# Minibinder substitutions against probable chorismate pyruvate-lyase

The target is a probable chorismate pyruvate-lyase from Gammaproteobacteria.

Target sequence: MLKSQTHWHPAPTAKLPAELAGWLTDKGSLTLRLQQTSQQQFKVDLQQTGWQKPLPEEALKLEQPLYEHAYCREVILRDGDQARVFARTIVPRVSYQALQAHLHIHHLGNRSLGEILFTDPAIKRGPLEVASLRSGQSLFELAKHSSNELNESSIMWARRSCFYFADNSLLVCEIFLPNQDWS

Starting binder sequence: MIEVNEKQYKKTAKLFKKYIDKEIGAEELFDKLAQVEFFIDNEEKEKIIYVLYLEYKKEGKEEEFLEELKFLKDYIFGSYQFKKMLKKFKEYD

A model of the two together, with the target as the first chain:
């Protein structure tokens, strides 16, 4: 199957599902909100990390050369056994060098990089974009590893934004996994 | 050309081997990997680990290797990547 790109829209202009609209547009800490609303135990579950070619849409958003390698970090944000959010962070090589000196990214383990970025006063957040994801799109297929209940008819919603450390950017994408109550 | 990539590949493999052989600790491994891994993508990293697995298995040290890899799961690989590597190890032969 040929994988297609995601169609991203500025969050203020998008038509969003009622149950997720508050989550998708929340400018606060997603990690803190997930912790505060967890019924079992909030957990950060590292899925994959290391250097790889980002998706073309990610490279374009970051304005890095197409298909150049970047540092990738993927986690599942869980409430007990329930996978709630799949988070994917892309860090260009130059940004990695700056951030590694500041945050020791390589030592993060099972910590939420997105939360650390959000709470760090040296790091600024750019505008939110949102999209729906369906089978056949690259991000949809990446998130399939996070949920055993995901099938070909599932629709997921995602948000992304760039973060800035001085002049260096990185991209955080958060995919809200299906088959759960978001209200 | 090939020599440059091969040099960094060998450096990375040597670091993992030193860690598994307990010549260096985890903190030193992580610090030094940050310096060399820039040149090694995830596919190459997985190949390095696979080659090391075969070496340790041949020497009768499979259990030691897997225990150290299980520790690294939480820092270097993650649950998905670790499971993918284990599946490949089982499908060898």
């Amino acid at each position: 199957m040929l994988k297609s790109q995601t169609h991203w829209h500025p969050a203020p202009t998008a038509k969003l599902p009622a149950e997720l609209a508050g989550w998708l547009t929340d400018k606060g800490s997603l990690t803190l909100r997930l912790q505060q609303t967890s019924q079992q135990q909030f957990k950060v579950d590292l899925q994959q990390t290391g250097w790889q070619k980002p998706l073309p849409e990610e490279a374009l958003k970051l304005e890095q050369p197409l298909y150049e390698h970047a540092y990738c970090r993927e986690v599942i944000l869980r409430d007990g056994d329930q996978a709630r959010v799949f988070a994917r962070t892309i860090v260009p090589r130059v940004s990695y060098q700056a951030l590694q000196a500041h945050l020791h990214i390589h030592h993060l383990g099972n910590r939420s990089l997105g939360e650390i970025l959000f709470t760090d006063p040296a790091i600024k957040r750019g505008p939110l974009e949102v999209a729906s994801l369906r089978s056949g799109q690259s991000l949809f297929e990446l998130a399939k590893h996070s949920s055993n209940e995901l099938n070909e008819s599932s629709i997921m919603w995602a948000r992304r934004s760039c973060f800035y450390f001085a002049d260096n950017s990185l991209l955080v994408c958060e995919i809200f996994l299906p088959n759960q109550d978001w209200s | 050309m090939i020599e440059v990539n091969e040099k960094q590949y060998k450096k990375t493999a040597k670091l993992f081997k030193k860690y598994i052989d307990k010549e260096i600790g985890a903190e030193e491994l992580f610090d030094k990997l940050a310096q060399v891994e820039f040149f090694i993508d995830n596919e190459e990293k997985e190949k390095i680990i696979y080659v090391l697995y075969l070496e340790y298995k041949k020497e009768g040290k499979e259990e030691e290797f897997l225990e150290e890899l299980k520790f690294l799961k939480d820092y270097i690989f993650g649950s998905y990547q670790f499971k993918k590597m284990l599946k490949k190890f089982k499908e060898y032969d």

All structures and binding effects here, however plausible, are computed predictions rather than measurements.

## Design 1: Arg80 and Ile85

With arginine in place of Tyr80 and isoleucine in place of Met85, the binder has far lower predicted affinity than the starting design. Tyr80 originally lies against target Gln47, Gln48 and His145, while Met85 has no steady contact. The variant cannot be placed reliably, so the cause is unclear, and the starting design remains the current lead.

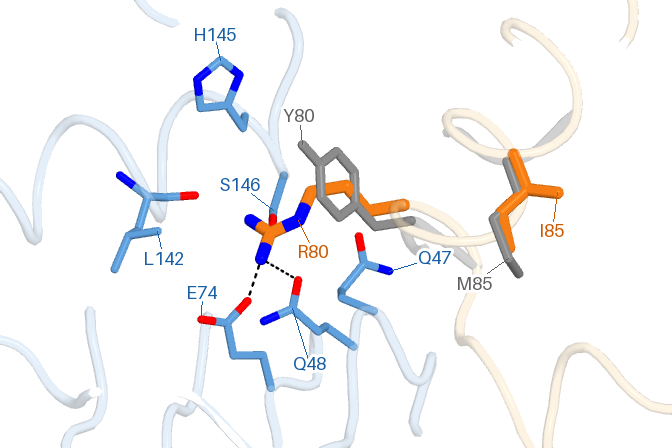
Binder substitutions Arg80 and Ile85 with target Gln47, Gln48, Glu74 and His145, showing old side chains in gray, new ones in orange and target residues in blue. In every panel, a dashed line is a polar contact in that particular model; a bond that most other predictions lack is treated as absent in the text.

## Design 2: Phe37 and Tyr78

Phenylalanine in place of Glu37, with tyrosine in place of Gly78, greatly underperforms in silico. No dependable pose emerges. Phenylalanine cannot reproduce the glutamate's hydrogen bond to target His106, and tyrosine may crowd the loop where glycine skims target Leu46, Gln47 and Gln48.

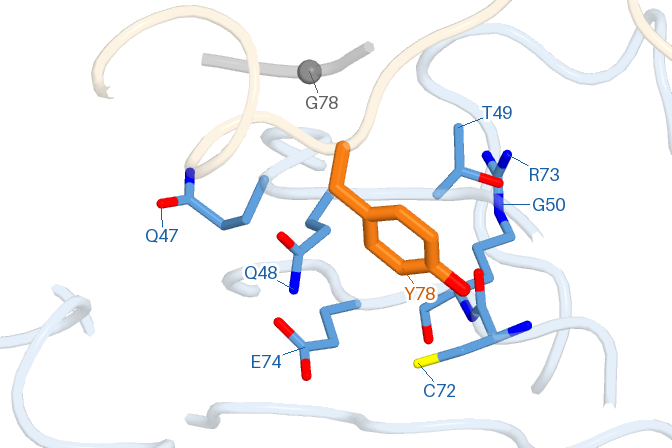
Tyrosine in place of Gly78, overlaid on the earlier pose near target Gln47, Gln48 and Thr49.

## Design 3: Ser34 and Ser42

Predicted binding is much weaker with serine in place of both Ala34 and Asn42. In the current lead, Ala34 grazes target Tyr96, Gln100 and His106, while Asn42 rests on target Gly50 and pairs backbones with Trp51. Serine may fit either site less well, but the new arrangement is uncertain.

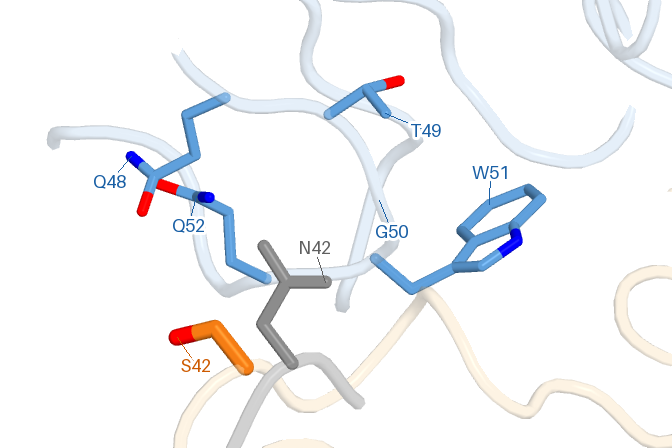
Serine in place of Asn42, superimposed on the earlier pose beside target Gly50 and Trp51.

## Design 4: Glu74 and His76

Glutamate in place of Asp74 and histidine in place of Ile76 leave the binder far behind in the prediction. Asp74 normally hydrogen-bonds to target Asn110, and Ile76 brushes target Thr49 and His106. A longer acid or a more polar neighbour could unsettle this binder loop, though there is no trustworthy pose to check.

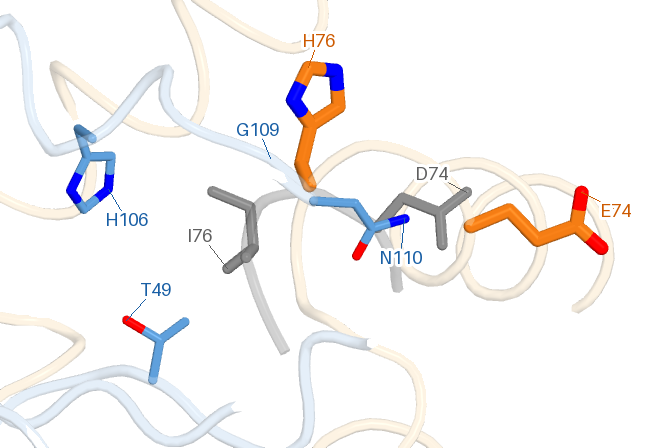
Binder substitutions Glu74 and His76, laid onto the earlier pose with target Thr49, His106 and Asn110.

## Design 5: Asn21 and Glu70

The design with asparagine in place of Asp21 and glutamate in place of Lys70 is expected to be a much weaker binder. Neither original residue steadily touches the target, and the variant's placement is unreliable. The contacts do not explain this result.

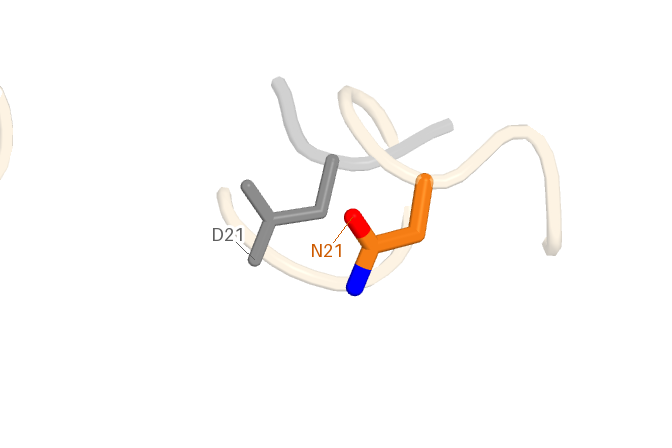
Asparagine in place of Asp21, overlaid on the earlier pose, with no target residue near enough to draw.

## Design 6: Glu74 and Gln76

Glutamate in place of Asp74, now with glutamine in place of Ile76, gives far lower predicted affinity. Again the pose is unresolved. As in design 4, a disturbed bond to target Asn110 cannot be separated from the loss of a hydrophobic loop residue.

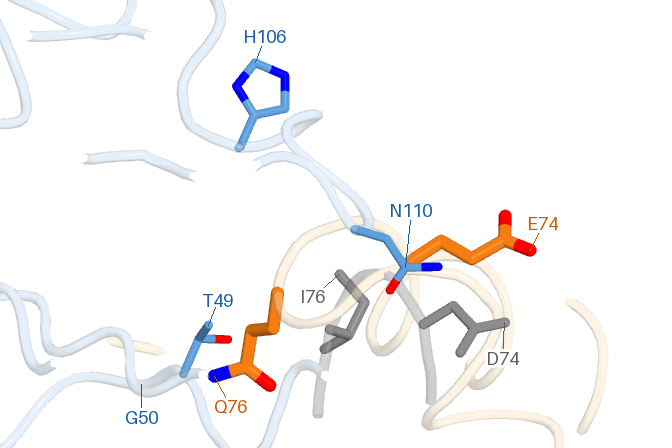
Binder substitutions Glu74 and Gln76 with target Thr49, His106 and Asn110.

## Design 7: Asp79 and Asn80

With aspartate in place of Ser79 and asparagine in place of Tyr80, predicted binding is far weaker. Ser79 hydrogen-bonds to target Asp45, which might repel another aspartate, and asparagine offers less surface than tyrosine to target Gln47. Both explanations are tentative without a reliable pose.

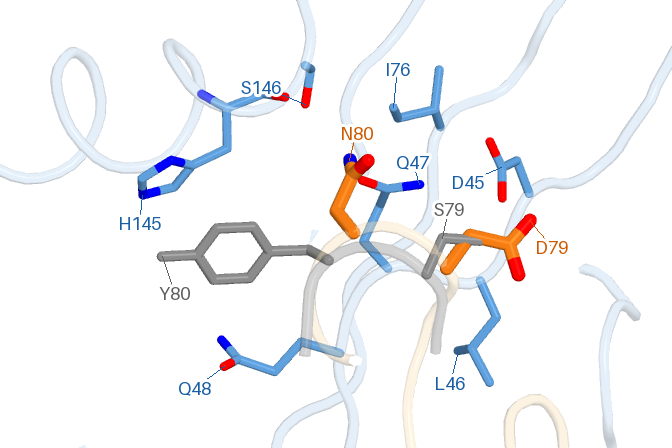
Binder substitutions Asp79 and Asn80, superimposed on the earlier pose near target Asp45, Gln47 and His145.

## Design 8: Leu30 and Ser78

Leucine in place of Phe30, paired with serine in place of Gly78, underperforms by a wide margin in silico. The variant has no convincing placement. Leucine may meet target His107 differently from phenylalanine, or the loop beside target Gln47 may need glycine's backbone freedom, which would also fit design 2.

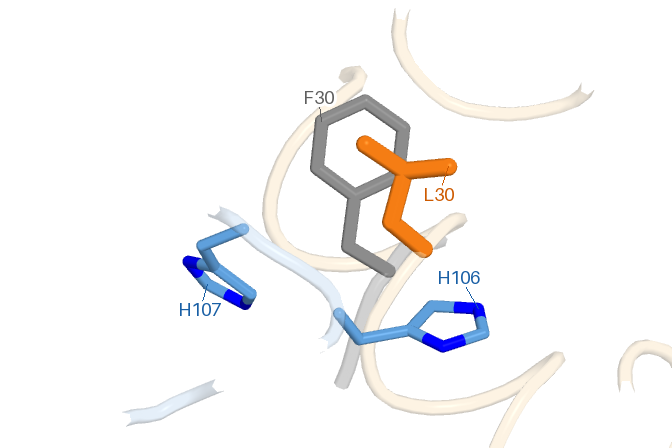
Leucine in place of Phe30, laid onto the earlier pose beside target His106 and His107.

## Design 9: Leu79 and Gln84

Predicted affinity is lower with leucine in place of Ser79 and glutamine in place of Lys84. Leu79 keeps the backbone pairing with target Leu46 but has no hydroxyl for target Asp45, a plausible cost. Gln84 gives up a glancing contact with target Gln48. At target Thr49, binder Phe77 gains a backbone hydrogen bond while binder Lys45 loses its bond.

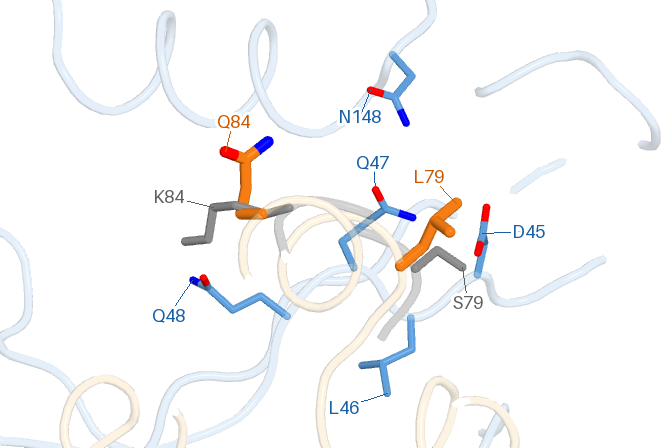
Binder substitutions Leu79 and Gln84 with target Asp45, Leu46 and Gln48.

## Design 10: Tyr8 and Arg80

With tyrosine in place of Gln8 and arginine in place of Tyr80, the design comes out far ahead in the prediction and becomes the current lead. Arg80 keeps the backbone bond and packing with target Gln47, and trades the ring's contacts with target Gln48 and His145 for a salt bridge to target Glu74. Binder Asp31, Phe77 and Ser79 gain hydrogen bonds to target His106, Thr49 and Leu46, respectively.

Position 8 has no steady contact before or after, so a long, positive side chain reaching a target acid is the likeliest explanation. However, design 1 also carries Arg80, so the accompanying substitution evidently matters.

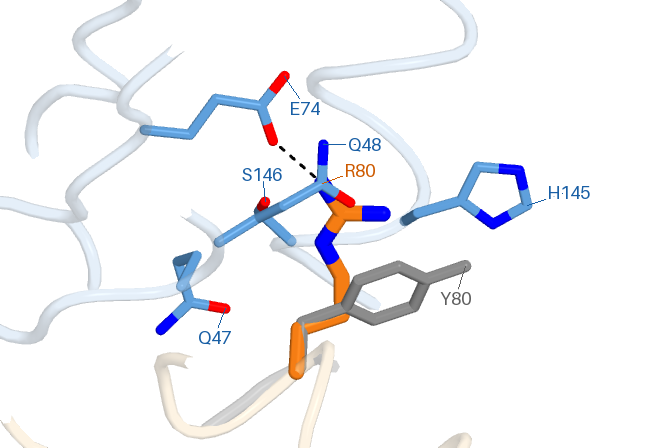
Arginine in place of Tyr80, with target Gln47, Gln48, Glu74 and His145.

## Design 11: Gln8 and Glu30

Restoring glutamine in place of Tyr8 while putting glutamate in place of Phe30 makes predicted binding much weaker than the current lead's. Glu30 still touches target His107, and position 8 still lacks a partner. Binder Arg80 gains packing on target Gln48, but Lys45 and Phe77 lose their bonds to target Thr49, and Tyr75 leaves target Gly109. Charge may suit position 30 poorly, or Tyr8 may help indirectly.

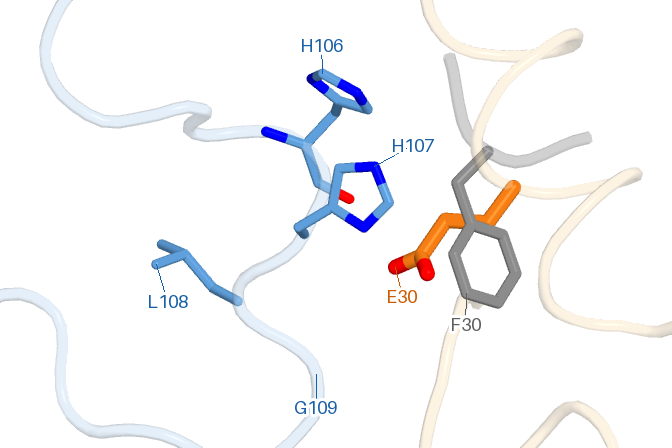
Glutamate in place of Phe30, beside target His106, His107 and Gly109.

## Design 12: Trp37 and His74

Tryptophan in place of Glu37 and histidine in place of Asp74 are expected to make a far weaker binder. Locally, little changes: position 37 still grazes target Trp51, and His74 keeps the hydrogen bond and packing with target Asn110. The cost may be indirect, since binder Phe30 leaves target His107 and Ser79 loses side-chain bonds to target Leu46 and Gln47.

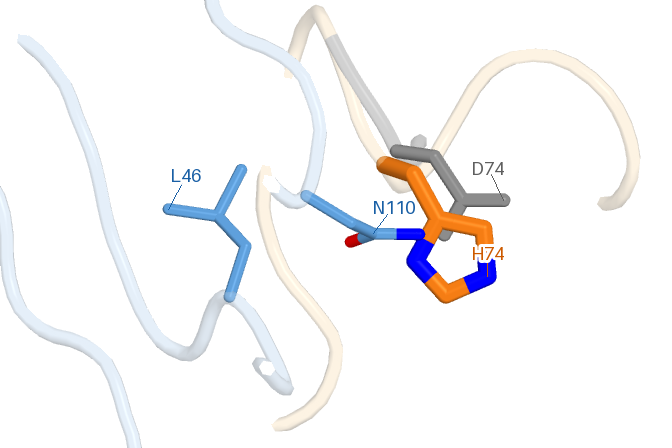
Histidine in place of Asp74, with target Leu46 and Asn110.

## Design 13: Ile30 and Lys71

Isoleucine in place of Phe30, with lysine in place of Phe71, outperforms the current lead in silico and takes over that role, retaining Tyr8 and Arg80. Where phenylalanine meets only target His107, Ile30 lies against His106 too, and binder Asp31 gains packing on target His107. The compact, branched side chain may fit this histidine pair better. Position 71 has no steady contact either way, although lysine could contribute indirectly.

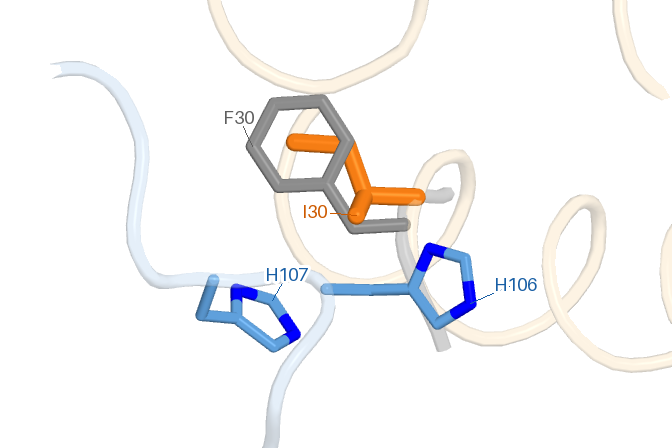
Isoleucine in place of Phe30, beside target His106 and His107.

## Design 14: Gln38 and Asp75

With glutamine in place of Phe38 and aspartate in place of Tyr75, predicted affinity is lower than the current lead's. Gln38 retains contact with target Trp51, Tyr96 and Arg93 but loses Gln97. Tyr75 rests on target His107 and Gly109, whereas Asp75 only skims His106 and Gly109. Binder Asp41 also loses its bond to target His69. Smaller polar groups probably cover these surfaces less well than aromatic rings.

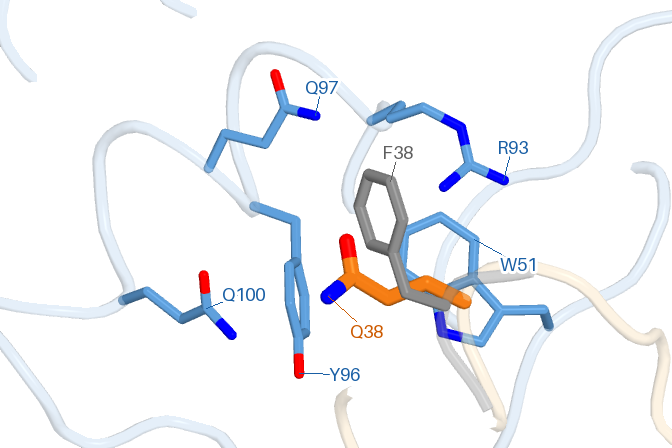
Glutamine in place of Phe38, among target Trp51, Arg93, Tyr96 and Gln97.

## Design 15: Met42 and Gln74

The design with methionine in place of Asn42 and glutamine in place of Asp74 comes out behind in the prediction. Met42 keeps the backbone pairing with target Trp51 and spreads over Gln48, Thr49, Gly50 and Gln52, but lacks asparagine's hydrogen bond to the Thr49 backbone. Gln74 leaves target Asn110 for Gly109, and binder Asp41 loses its bond to target His69. Broader packing apparently does not repay the lost hydrogen bonds.

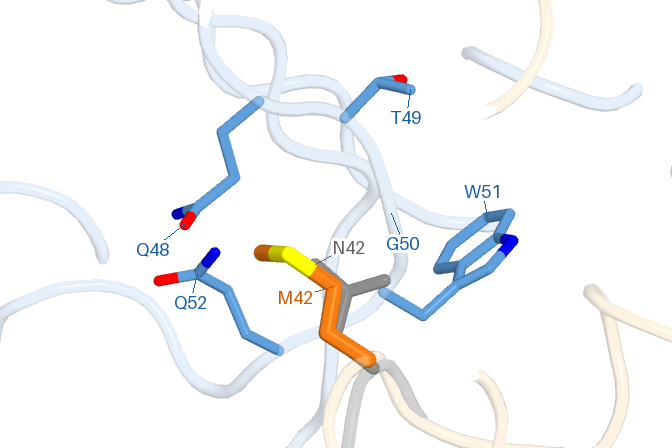
Methionine in place of Asn42, along target Gln48 through Gln52.

## Design 16: Thr30 and Asn34

Predicted binding is far weaker with threonine in place of Ile30 and asparagine in place of Ala34. Both positions still touch target His106, Asn34 adds a hydrogen bond to target Tyr96, and binder Phe38 gains packing on target Arg93. However, binder positions 30, 31 and 75 all lose their packing against target His107, and Lys45 loses its bond to target Thr49. These losses seem to outweigh the gains.

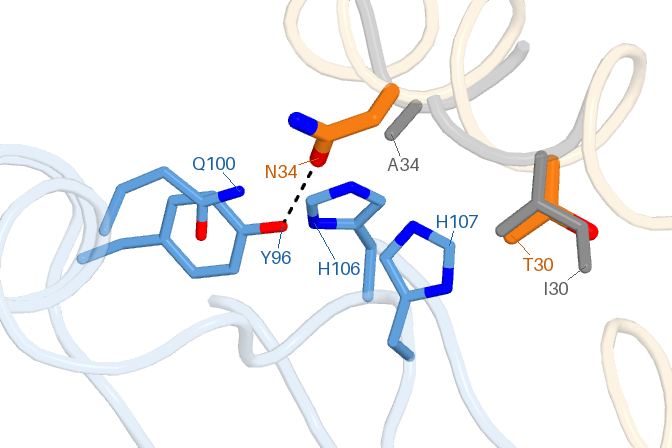
Binder substitutions Thr30 and Asn34 with target Tyr96, His106 and His107.

## Design 17: Met74 and Arg81

Methionine in place of Asp74 and arginine in place of Gln81 sharply lower the predicted affinity. Arg81 keeps glutamine's contacts and adds a hydrogen bond to target Gln48, and binder Phe38 gains packing on target Arg93. Nonpolar Met74 abandons target Asn110 for Leu46, while binder Lys45 loses its bond to target Thr49. The missing polar contacts may be responsible.

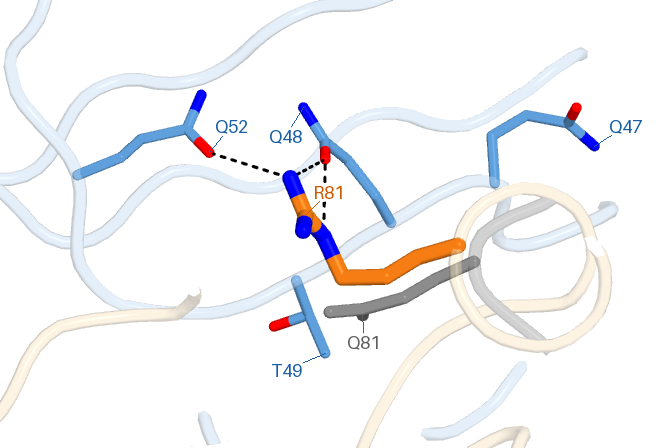
Arginine in place of Gln81, near target Gln47, Gln48 and Thr49.

## Design 18: Leu40 and Tyr78

With leucine in place of Ile40 and tyrosine in place of Gly78, the design heavily underperforms in silico. Ile40 only brushes target Trp51, as Gly78 does target Leu46 through Gln48. The new pose is uncertain, but designs 2 and 8 likewise suggest that position 78 tolerates a side chain poorly.

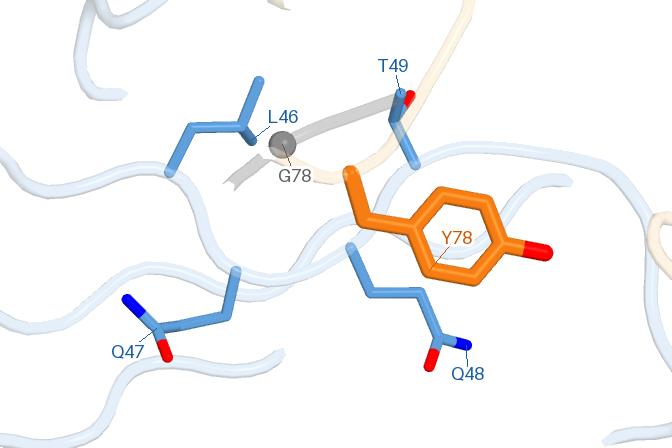
Tyrosine in place of Gly78, beside target Leu46 through Thr49.

## The final design and what the target favors

Design 13 is the best overall, with far stronger predicted binding than the start and a confidently modelled interface. It carries tyrosine in place of Gln8, isoleucine in place of Phe30, lysine in place of Phe71 and arginine in place of Tyr80.

Final binder sequence: MIEVNEKYYKKTAKLFKKYIDKEIGAEELIDKLAQVEFFIDNEEKEKIIYVLYLEYKKEGKEEEFLEELKKLKDYIFGSRQFKKMLKKFKEYD

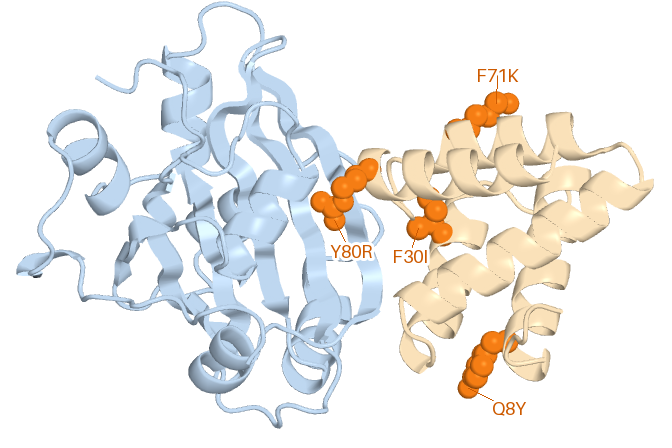
The final complex, with the target in pale blue, the binder in pale orange and side chains that differ from the start as orange spheres.

Because substitutions come in pairs, preferences at single positions are inferences. The predictions favor backbone pairing along the target strand from Leu46 to Trp51, supplied by binder Asn42, Phe77, Ser79, Arg80 and Gln81. Polar side chains support it: a small hydroxyl at 79 for target Asp45, a long positive group at 80 for target Glu74, and Asn42 and Lys45 as donors to the target's Thr49 backbone.

Around that strand, they favor a branched hydrophobic residue at binder position 30 and a small one at 34 against the target's His106 and His107 loop. Aromatic rings suit binder position 38, against target Trp51 and Tyr96, and position 75, against target His107 and Gly109. Binder aspartates at 31, 41 and 74 supply hydrogen bonds to target His107, His69 and Asn110, respectively.

The predictions argue against replacing binder Gly78, Asp74 or Ser79, putting polar residues at 30 or 76, and gaining new contacts at the expense of the existing hydrogen bonds or the packing on target His107.